# Reading substitutions in a minibinder against a NUMOD4 protein

The target is a NUMOD4 domain-containing protein from Amycolatopsis marina, possibly a single domain of it.

Target sequence: MSYKCMAHTPTVTEPLASRVGEHSNERWQVIPDAPAYEVSTLGRVRRIDSGNVISTKLKPYCREVRLSRGSEGPIYRAVHVLVANAFGLKRSSGERYSFRNRDRYDCRLSNLAVSPVTPDYPARAFRR

Starting binder, 63 residues: MKKLDMYHYNPNDEYEPLTDETVVEHVEFYSKYSDEEIYSKFGLSPKKWRELKEHYEEVKRAA

Co-folded model of the target and the binder:
């Protein structure tokens, strides 16, 4: 039995495109409204100065994050909206963001889409 | 009368104050969880949770 670990650590030049895709799959952008923070393509929010990923809260309609702004006081933001804005998923008047897998707490960019606003929003808000 | 100084993102991605209709939705959502979960997981303070429940009762009474 051989423990030639060569298969798990390729010694040949890594295929650049493949390795880059795997290692750079998560991208980060500054949040303009709270510039001490960044949001990622995977729906994570971090402080820029420390790199610490901060916790989020689950709300009935979205995942929400509290962002500190020092003396200006905190602001609260829907994480999926931060992701969409940061990475160019635009919506127009009459549109909303939707979740491809129908999980409103899964804020990965790849899970976000744009859909028409829900005209029955009040009725849907009271449905379980 | 009331002032429930609470805001939320609605299903159409608008940030707005809770209305009587959405207060019911919020209370029913949080009532599925223990108080500990409400405070830690959802970040709702005990004071805010109590105010929300009181407002819910007012809304139900008026309906």
């Amino acid at each position: 039995m051989s423990y030639k670990c060569m298969a798990h650590t390729p010694t040949v030049t890594e295929p650049l495109a493949s390795r880059v895709g795997e290692h750079s799959n998560e991208r980060w952008q500054v949040i303009p409204d709270a510039p001490a923070y960044e949001v990622s393509t995977l729906g994570r929010v971090r402080r820029i100065d420390s790199g610490n990923v901060i916790s989020t809260k689950l709300k009935p309609y979205c995942r929400e994050v509290r962002l500190s702004r020092g003396s200006e006081g905190p602001i609260y933001r829907a994480v999926h909206v931060l992701v969409a804005n940061a990475f160019g998923l635009k919506r127009s008047s009459g549109e909303r963001y939707s979740f491809r897998n129908r999980d409103r707490y899964d804020c990965r960019l790849s899970n976000l889409a744009v859909s028409p606003v829900t005209p029955d929003y009040p009725a849907r808000a009271f449905r379980r | 009368m009331k002032k429930l100084d609470m805001y939320h993102y609605n299903p159409n991605d608008e940030y707005e104050p809770l209305t009587d209709e959405t207060v019911v939705e919020h209370v029913e959502f949080y009532s599925k969880y223990s108080d500990e979960e409400i405070y830690s997981k959802f970040g709702l303070s005990p004071k805010k949770w109590r105010e929300l429940k009181e407002h819910y009762e007012e809304v139900k009474r008026a309906a």

The target's site includes a stretch of strand and loop from Lys57 to Glu64, a strand and helix from Tyr76 to Val81, Arg91 and Tyr97, and the region around Val117 to Tyr121. All structures and binding effects here are computed, not measured, and may be mistaken.

Each candidate modifies the working design, the best so far. Substituted residues always belong to the binder, and the partners they touch to the target.

## V24F + K41D + F42V

Problem: Val24 in helix 1 packs on target Phe126. In helix 2, Lys41 grazes Leu58 and Phe42 rests against it. Do these substitutions leave predicted binding better or worse?

Solution: Far worse, with no reliable pose. Added bulk, a reversed charge and a shortened side chain arrive together, so none can be singled out.

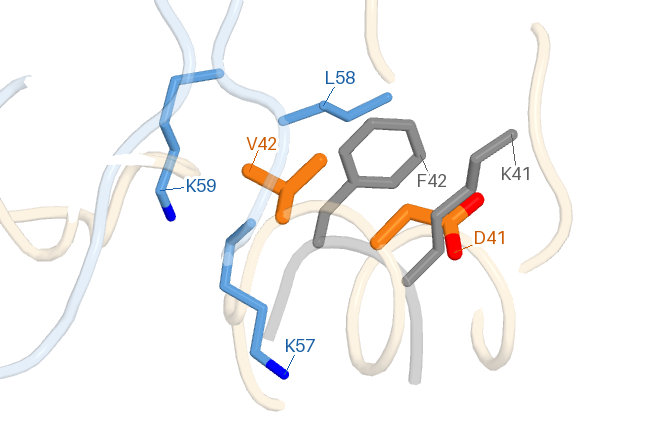
K41D + F42V overlaid on the earlier pose near target Lys57, Leu58 and Lys59, with old side chains gray, new ones orange and target residues blue. Only one of the repeated predictions is pictured each time, with dashes for its possible hydrogen bonds; the description keeps to bonds found in a majority of the models.

## E16V

Problem: Glu16 in strand 2 hydrogen-bonds to target Tyr121. What does valine here do to predicted binding?

Solution: It becomes much weaker, and the binder's placement is uncertain. Valine's side chain cannot hydrogen-bond, which may contribute.

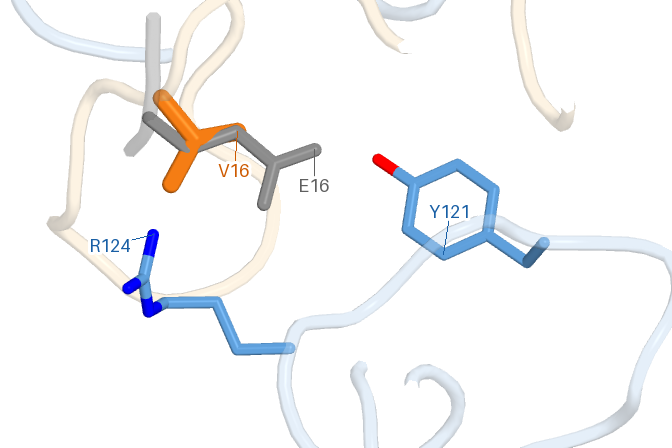
E16V with target Tyr121 and Arg124.

## E16K

Problem: Suppose your budget covers only improvements. Does replacing Glu16, the partner of target Tyr121, with positively charged lysine qualify?

Solution: No; predicted binding drops sharply, without a dependable pose. A long polar side chain is apparently not sufficient here.

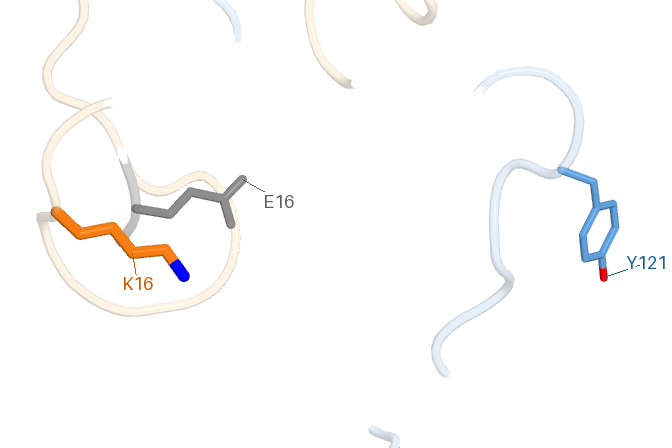
E16K with target Tyr121.

## Y9F + N12S + Y15R

Problem: Tyr9 in strand 1 lies against target Cys62, Arg77 and Ala78. Loop residue Asn12 touches Val117 and hydrogen-bonds to Arg91 and Thr118. Tyr15 in strand 2 brushes Tyr76. Is this candidate expected to bind better or worse?

Solution: Far worse, and no clear pose emerges. Serine may be too short to reach the target's Thr118 backbone, though the lost hydroxyl or added charge could also matter.

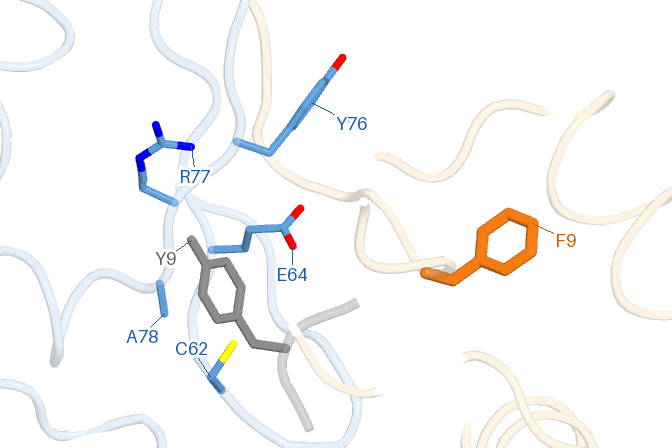
Y9F overlaid on the earlier pose near target Cys62, Tyr76, Arg77 and Ala78.

## T22D + H26G + F42V

Problem: In helix 1, Thr22 skims target Tyr121, and His26 contacts Pro60 and Tyr61. Phe42 meets Leu58. What is the predicted consequence of these substitutions?

Solution: Binding weakens greatly, with no trustworthy pose. Glycine removes a packing ring and tends to loosen helices, one possible cause among several.

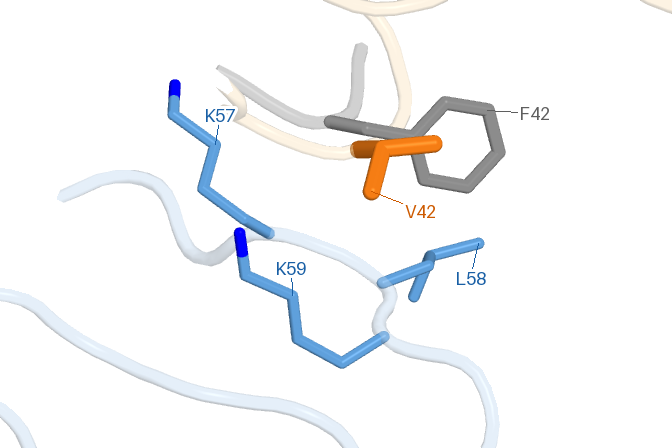
F42V overlaid on the earlier pose near target Lys57, Leu58 and Lys59.

## E28R + F29A + F42Y

Problem: In helix 1, Glu28 has no lasting contact, while Phe29 leans on target Pro60. Phe42 touches Leu58. Does this candidate earn a place in the budget?

Solution: It does not; computed binding falls steeply and the pose is unresolved. Removing one ring and making another more polar may spoil hydrophobic packing.

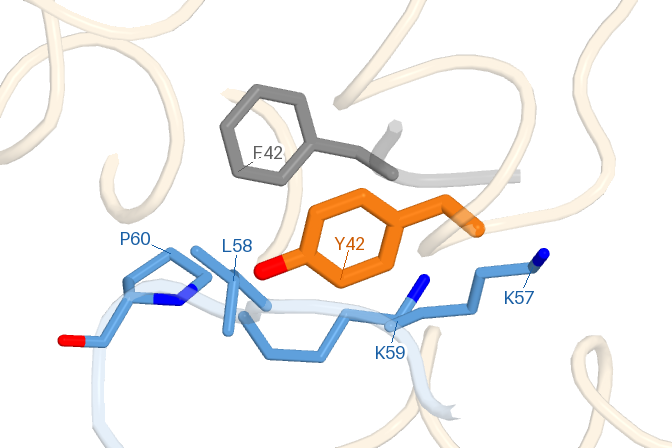
F42Y overlaid on the earlier pose near target Lys57, Leu58, Lys59 and Pro60.

## P11L + H26K + K32Q

Problem: Loop residue Pro11 touches target Tyr61 and Tyr121, and His26 meets Pro60 and Tyr61. Lys32 in helix 1 has no regular partner. Will predicted binding be better or worse?

Solution: Much worse, with no convincing placement. Two of the binder's contacts with target Tyr61 change at once, leaving the cause open.

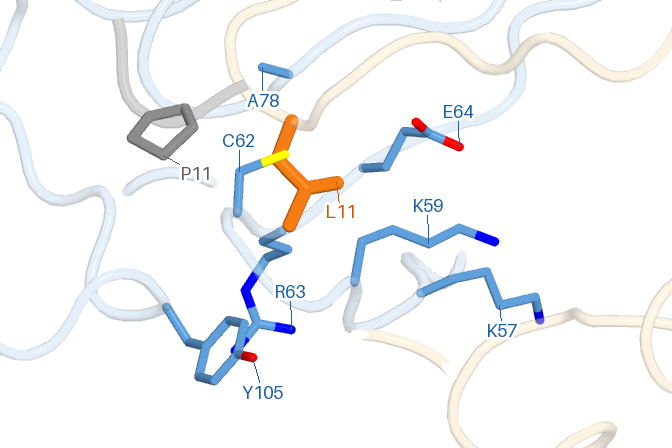
P11L overlaid on the earlier pose near target Lys59, Cys62, Glu64 and Ala78.

## D13V + E25K + F29A

Problem: Asp13 in strand 2 forms a salt bridge with target Arg91, hydrogen-bonds to His80 and the Tyr97 backbone, and touches Val81. Glu25 in helix 1 grazes Tyr61, and Phe29 contacts Pro60. How does modelled binding respond?

Solution: It becomes far weaker, without a reliable pose. Valine cannot replace the carboxylate's polar interactions, a plausible cause, although the binder also loses its Phe29 ring.

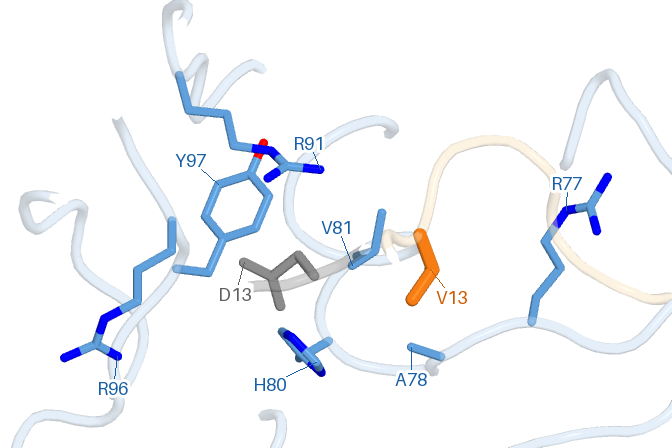
D13V overlaid on the earlier pose near target His80, Val81, Arg91 and Tyr97.

## Y15F + F29L + K32T

Problem: Tyr15 lightly touches target Tyr76, Phe29 rests on Pro60, and Lys32 makes no steady contact. Does this candidate qualify as an improvement?

Solution: No; predicted binding plunges and the pose is uncertain. Leucine may cover less target surface than phenylalanine, but the contacts do not explain so large a loss.

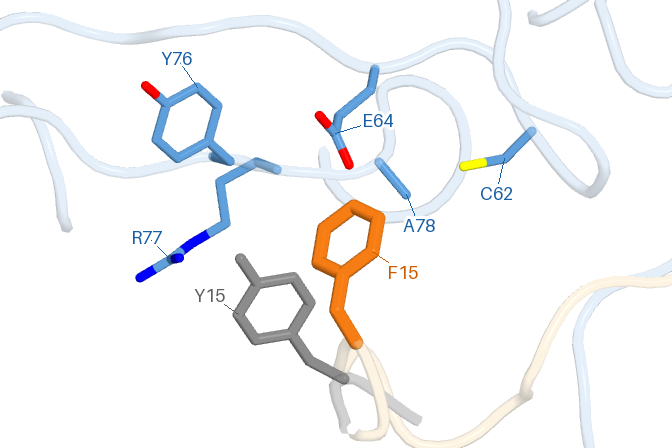
Y15F overlaid on the earlier pose near target Tyr76, Arg77 and Ala78.

## E16S

Problem: Small, polar serine replaces Glu16, which hydrogen-bonds to target Tyr121. Is the binder predicted to do better or worse?

Solution: Worse, though less severely than with valine or lysine, and again without a clear pose. Serine may be too short to reach the target's tyrosine.

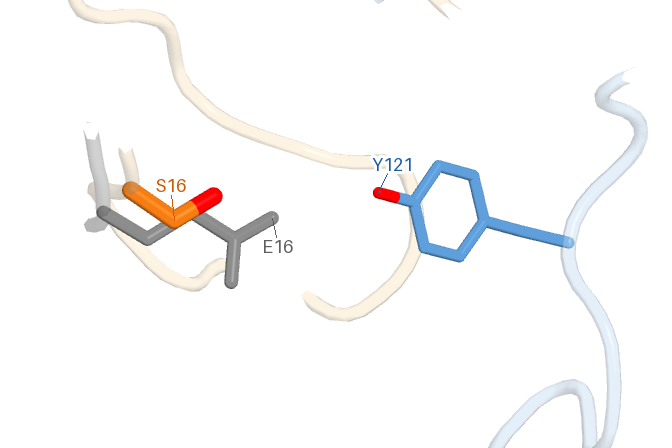
E16S with target Tyr121.

## P11K + E16R + E25R

Problem: Pro11 contacts target Tyr61 and Tyr121, Glu16 hydrogen-bonds to Tyr121, and Glu25 brushes Tyr61. What do three positively charged replacements do to predicted binding?

Solution: It becomes stronger, and this candidate is now the working design. Lys11 packs on target Tyr61 and Thr118 and hydrogen-bonds to the Pro119 backbone. Arg25 lies against Tyr61, and binder Phe29 gains contact with Leu58.

Long, basic side chains may suit the target's aromatic ring, though no single substitution can take the credit. Arg16 has no steady partner, so the hydrogen bond to target Tyr121 is dispensable in this combination.

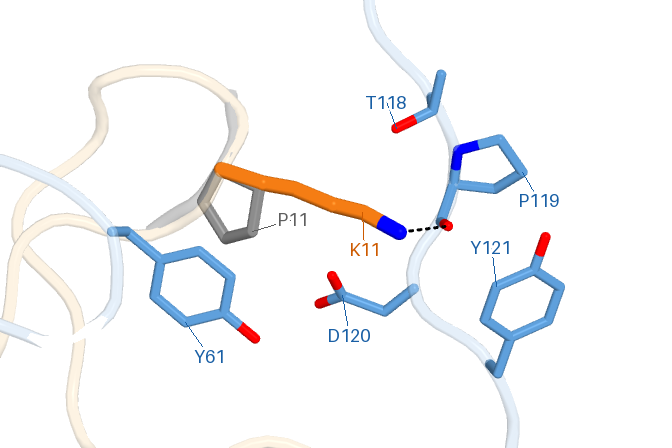
P11K with target Tyr61, Thr118, Pro119, Asp120 and Tyr121.

## H8L + N12E + F29Y

Problem: His8 in strand 1 touches target Tyr61. Asn12 meets Val117 and hydrogen-bonds to the Thr118 backbone. Phe29 now spans Leu58, Lys59 and Pro60. Is this candidate worth the budget?

Solution: No; expected binding falls far below the working design's, with no dependable pose. Glutamate lacks asparagine's side-chain hydrogen-bond donor, but all three contacts change together.

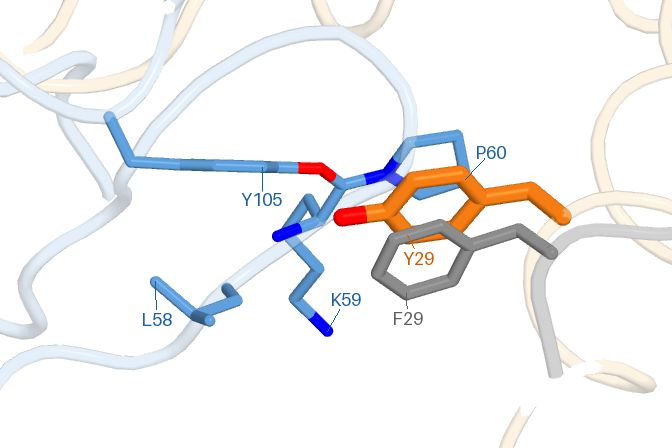
F29Y overlaid on the earlier pose near target Leu58, Lys59, Pro60 and Tyr105.

## F29L

Problem: Phe29 covers target Leu58, Lys59 and Pro60. Does leucine alone leave predicted binding better or worse?

Solution: Worse. Leu29 reaches only Pro60, suggesting that the broad ring is needed to span this stretch. A new salt bridge between binder Lys11 and target Asp120 does not make up the difference.

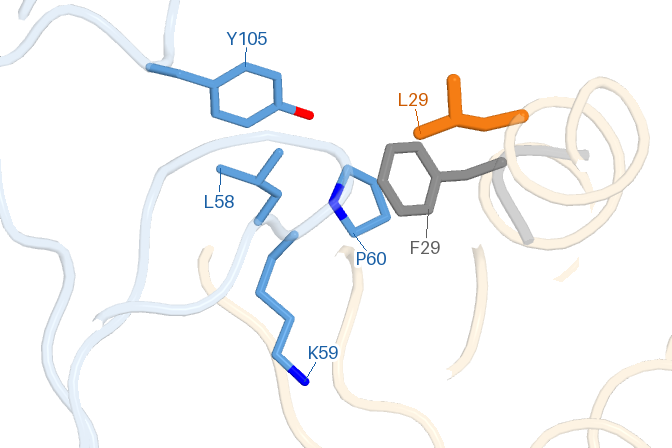
F29L with target Leu58, Lys59, Pro60 and Tyr105.

## F29Y

Problem: Tyrosine adds a hydroxyl to the Phe29 ring, which sits on target Leu58, Lys59 and Pro60. What follows for computed binding?

Solution: It weakens. Tyr29 still packs on Lys59 and Pro60, and hydrogen-bonds to target Tyr105 and the Leu58 backbone. Binder His26 gains contact with target Tyr61, and binder Ser40 and Phe42 form backbone hydrogen bonds to target Lys57 and Lys59. Binder Tyr9 stops packing on target Tyr76.

These gains do not explain the decline. Perhaps burying the hydroxyl costs more than its bonds repay.

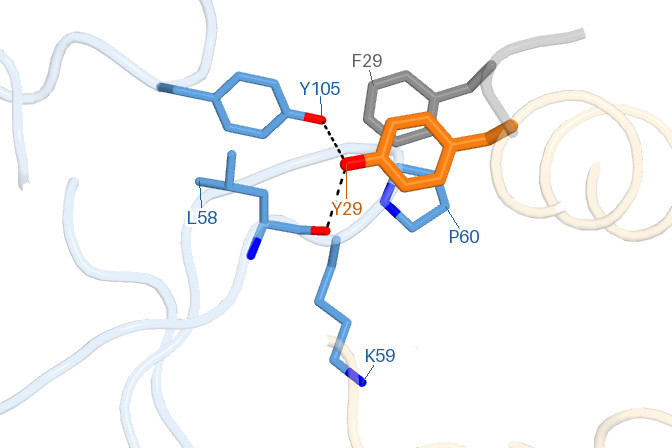
F29Y with target Leu58, Lys59, Pro60 and Tyr105.

## F42L

Problem: Phe42 in helix 2 rests against target Leu58. Does leucine here qualify for a budget reserved for improvements?

Solution: It qualifies; predicted binding rises greatly, and F42L joins the working design. Leu42 keeps the Leu58 contact, while binder Tyr9 loses its packing on target Tyr76. With no new partner to explain the gain, leucine may simply fit better than a rigid ring. Valine and tyrosine appear here only alongside other substitutions, so their own effects are unknown.

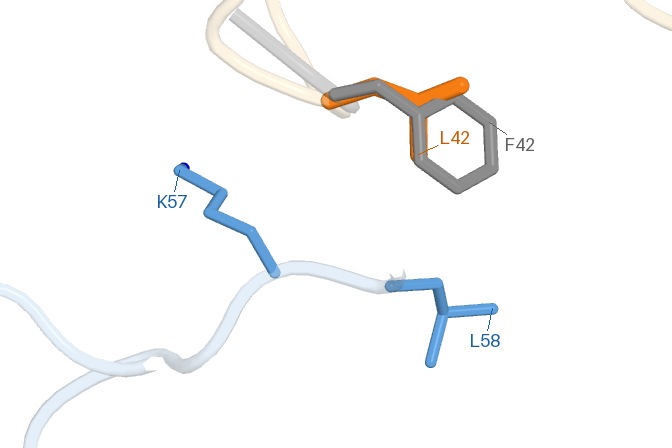
F42L with target Lys57 and Leu58.

## D13F

Problem: Asp13 pairs with target Arg91, hydrogen-bonds to His80 and the Tyr97 backbone, and touches Val81. Is phenylalanine expected to bind better or worse?

Solution: Far worse. Phe13 packs on target Cys62 and His80 but makes none of the polar interactions. Neighboring binder Asn12 also loses its hold on target Val117 and Thr118. The carboxylate probably anchors this whole segment, consistent with the D13V candidate.

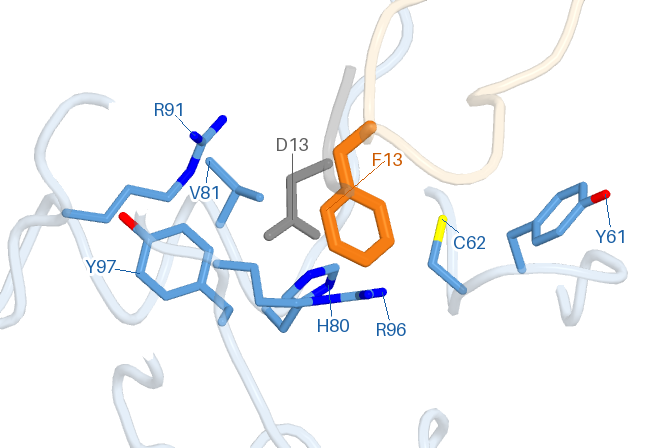
D13F with target Cys62, His80, Val81, Arg91 and Tyr97.

## What this target wants

The best design carries P11K + E16R + E25R + F42L. It is predicted to bind far better than the start, with a confidently modelled interface.

Final sequence: MKKLDMYHYNKNDEYRPLTDETVVRHVEFYSKYSDEEIYSKLGLSPKKWRELKEHYEEVKRAA

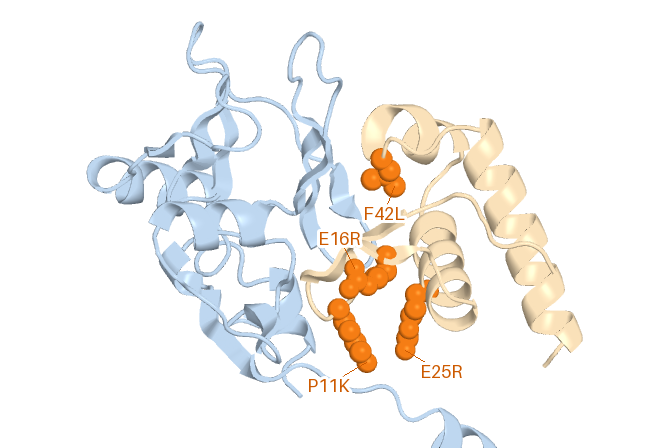
The final complex, with the target pale blue, the binder pale orange and substituted side chains as orange spheres.

The predictions favor a small acidic anchor, binder Asp13, facing target His80, Arg91 and Tyr97. Beside it, binder Asn12 hydrogen-bonds to target Arg91 and Thr118, and binder Tyr9 lies on target Cys62, Arg77 and Ala78, though neither is tested alone.

Along target Leu58 to Pro60, they favor hydrophobic packing, with phenylalanine at binder position 29 and leucine at 42. Around target Tyr61, they favor the binder's long, basic Lys11 and Arg25, supported only as a set with Arg16. Binder His8 and Thr22 also touch that ring, and binder His26 rests on target Pro60.

The predictions argue against hydrophobic replacements for binder Asp13, against shrinking Phe29 or giving it a hydroxyl, and against lone valine, lysine or serine substitutions at position 16 of the starting binder.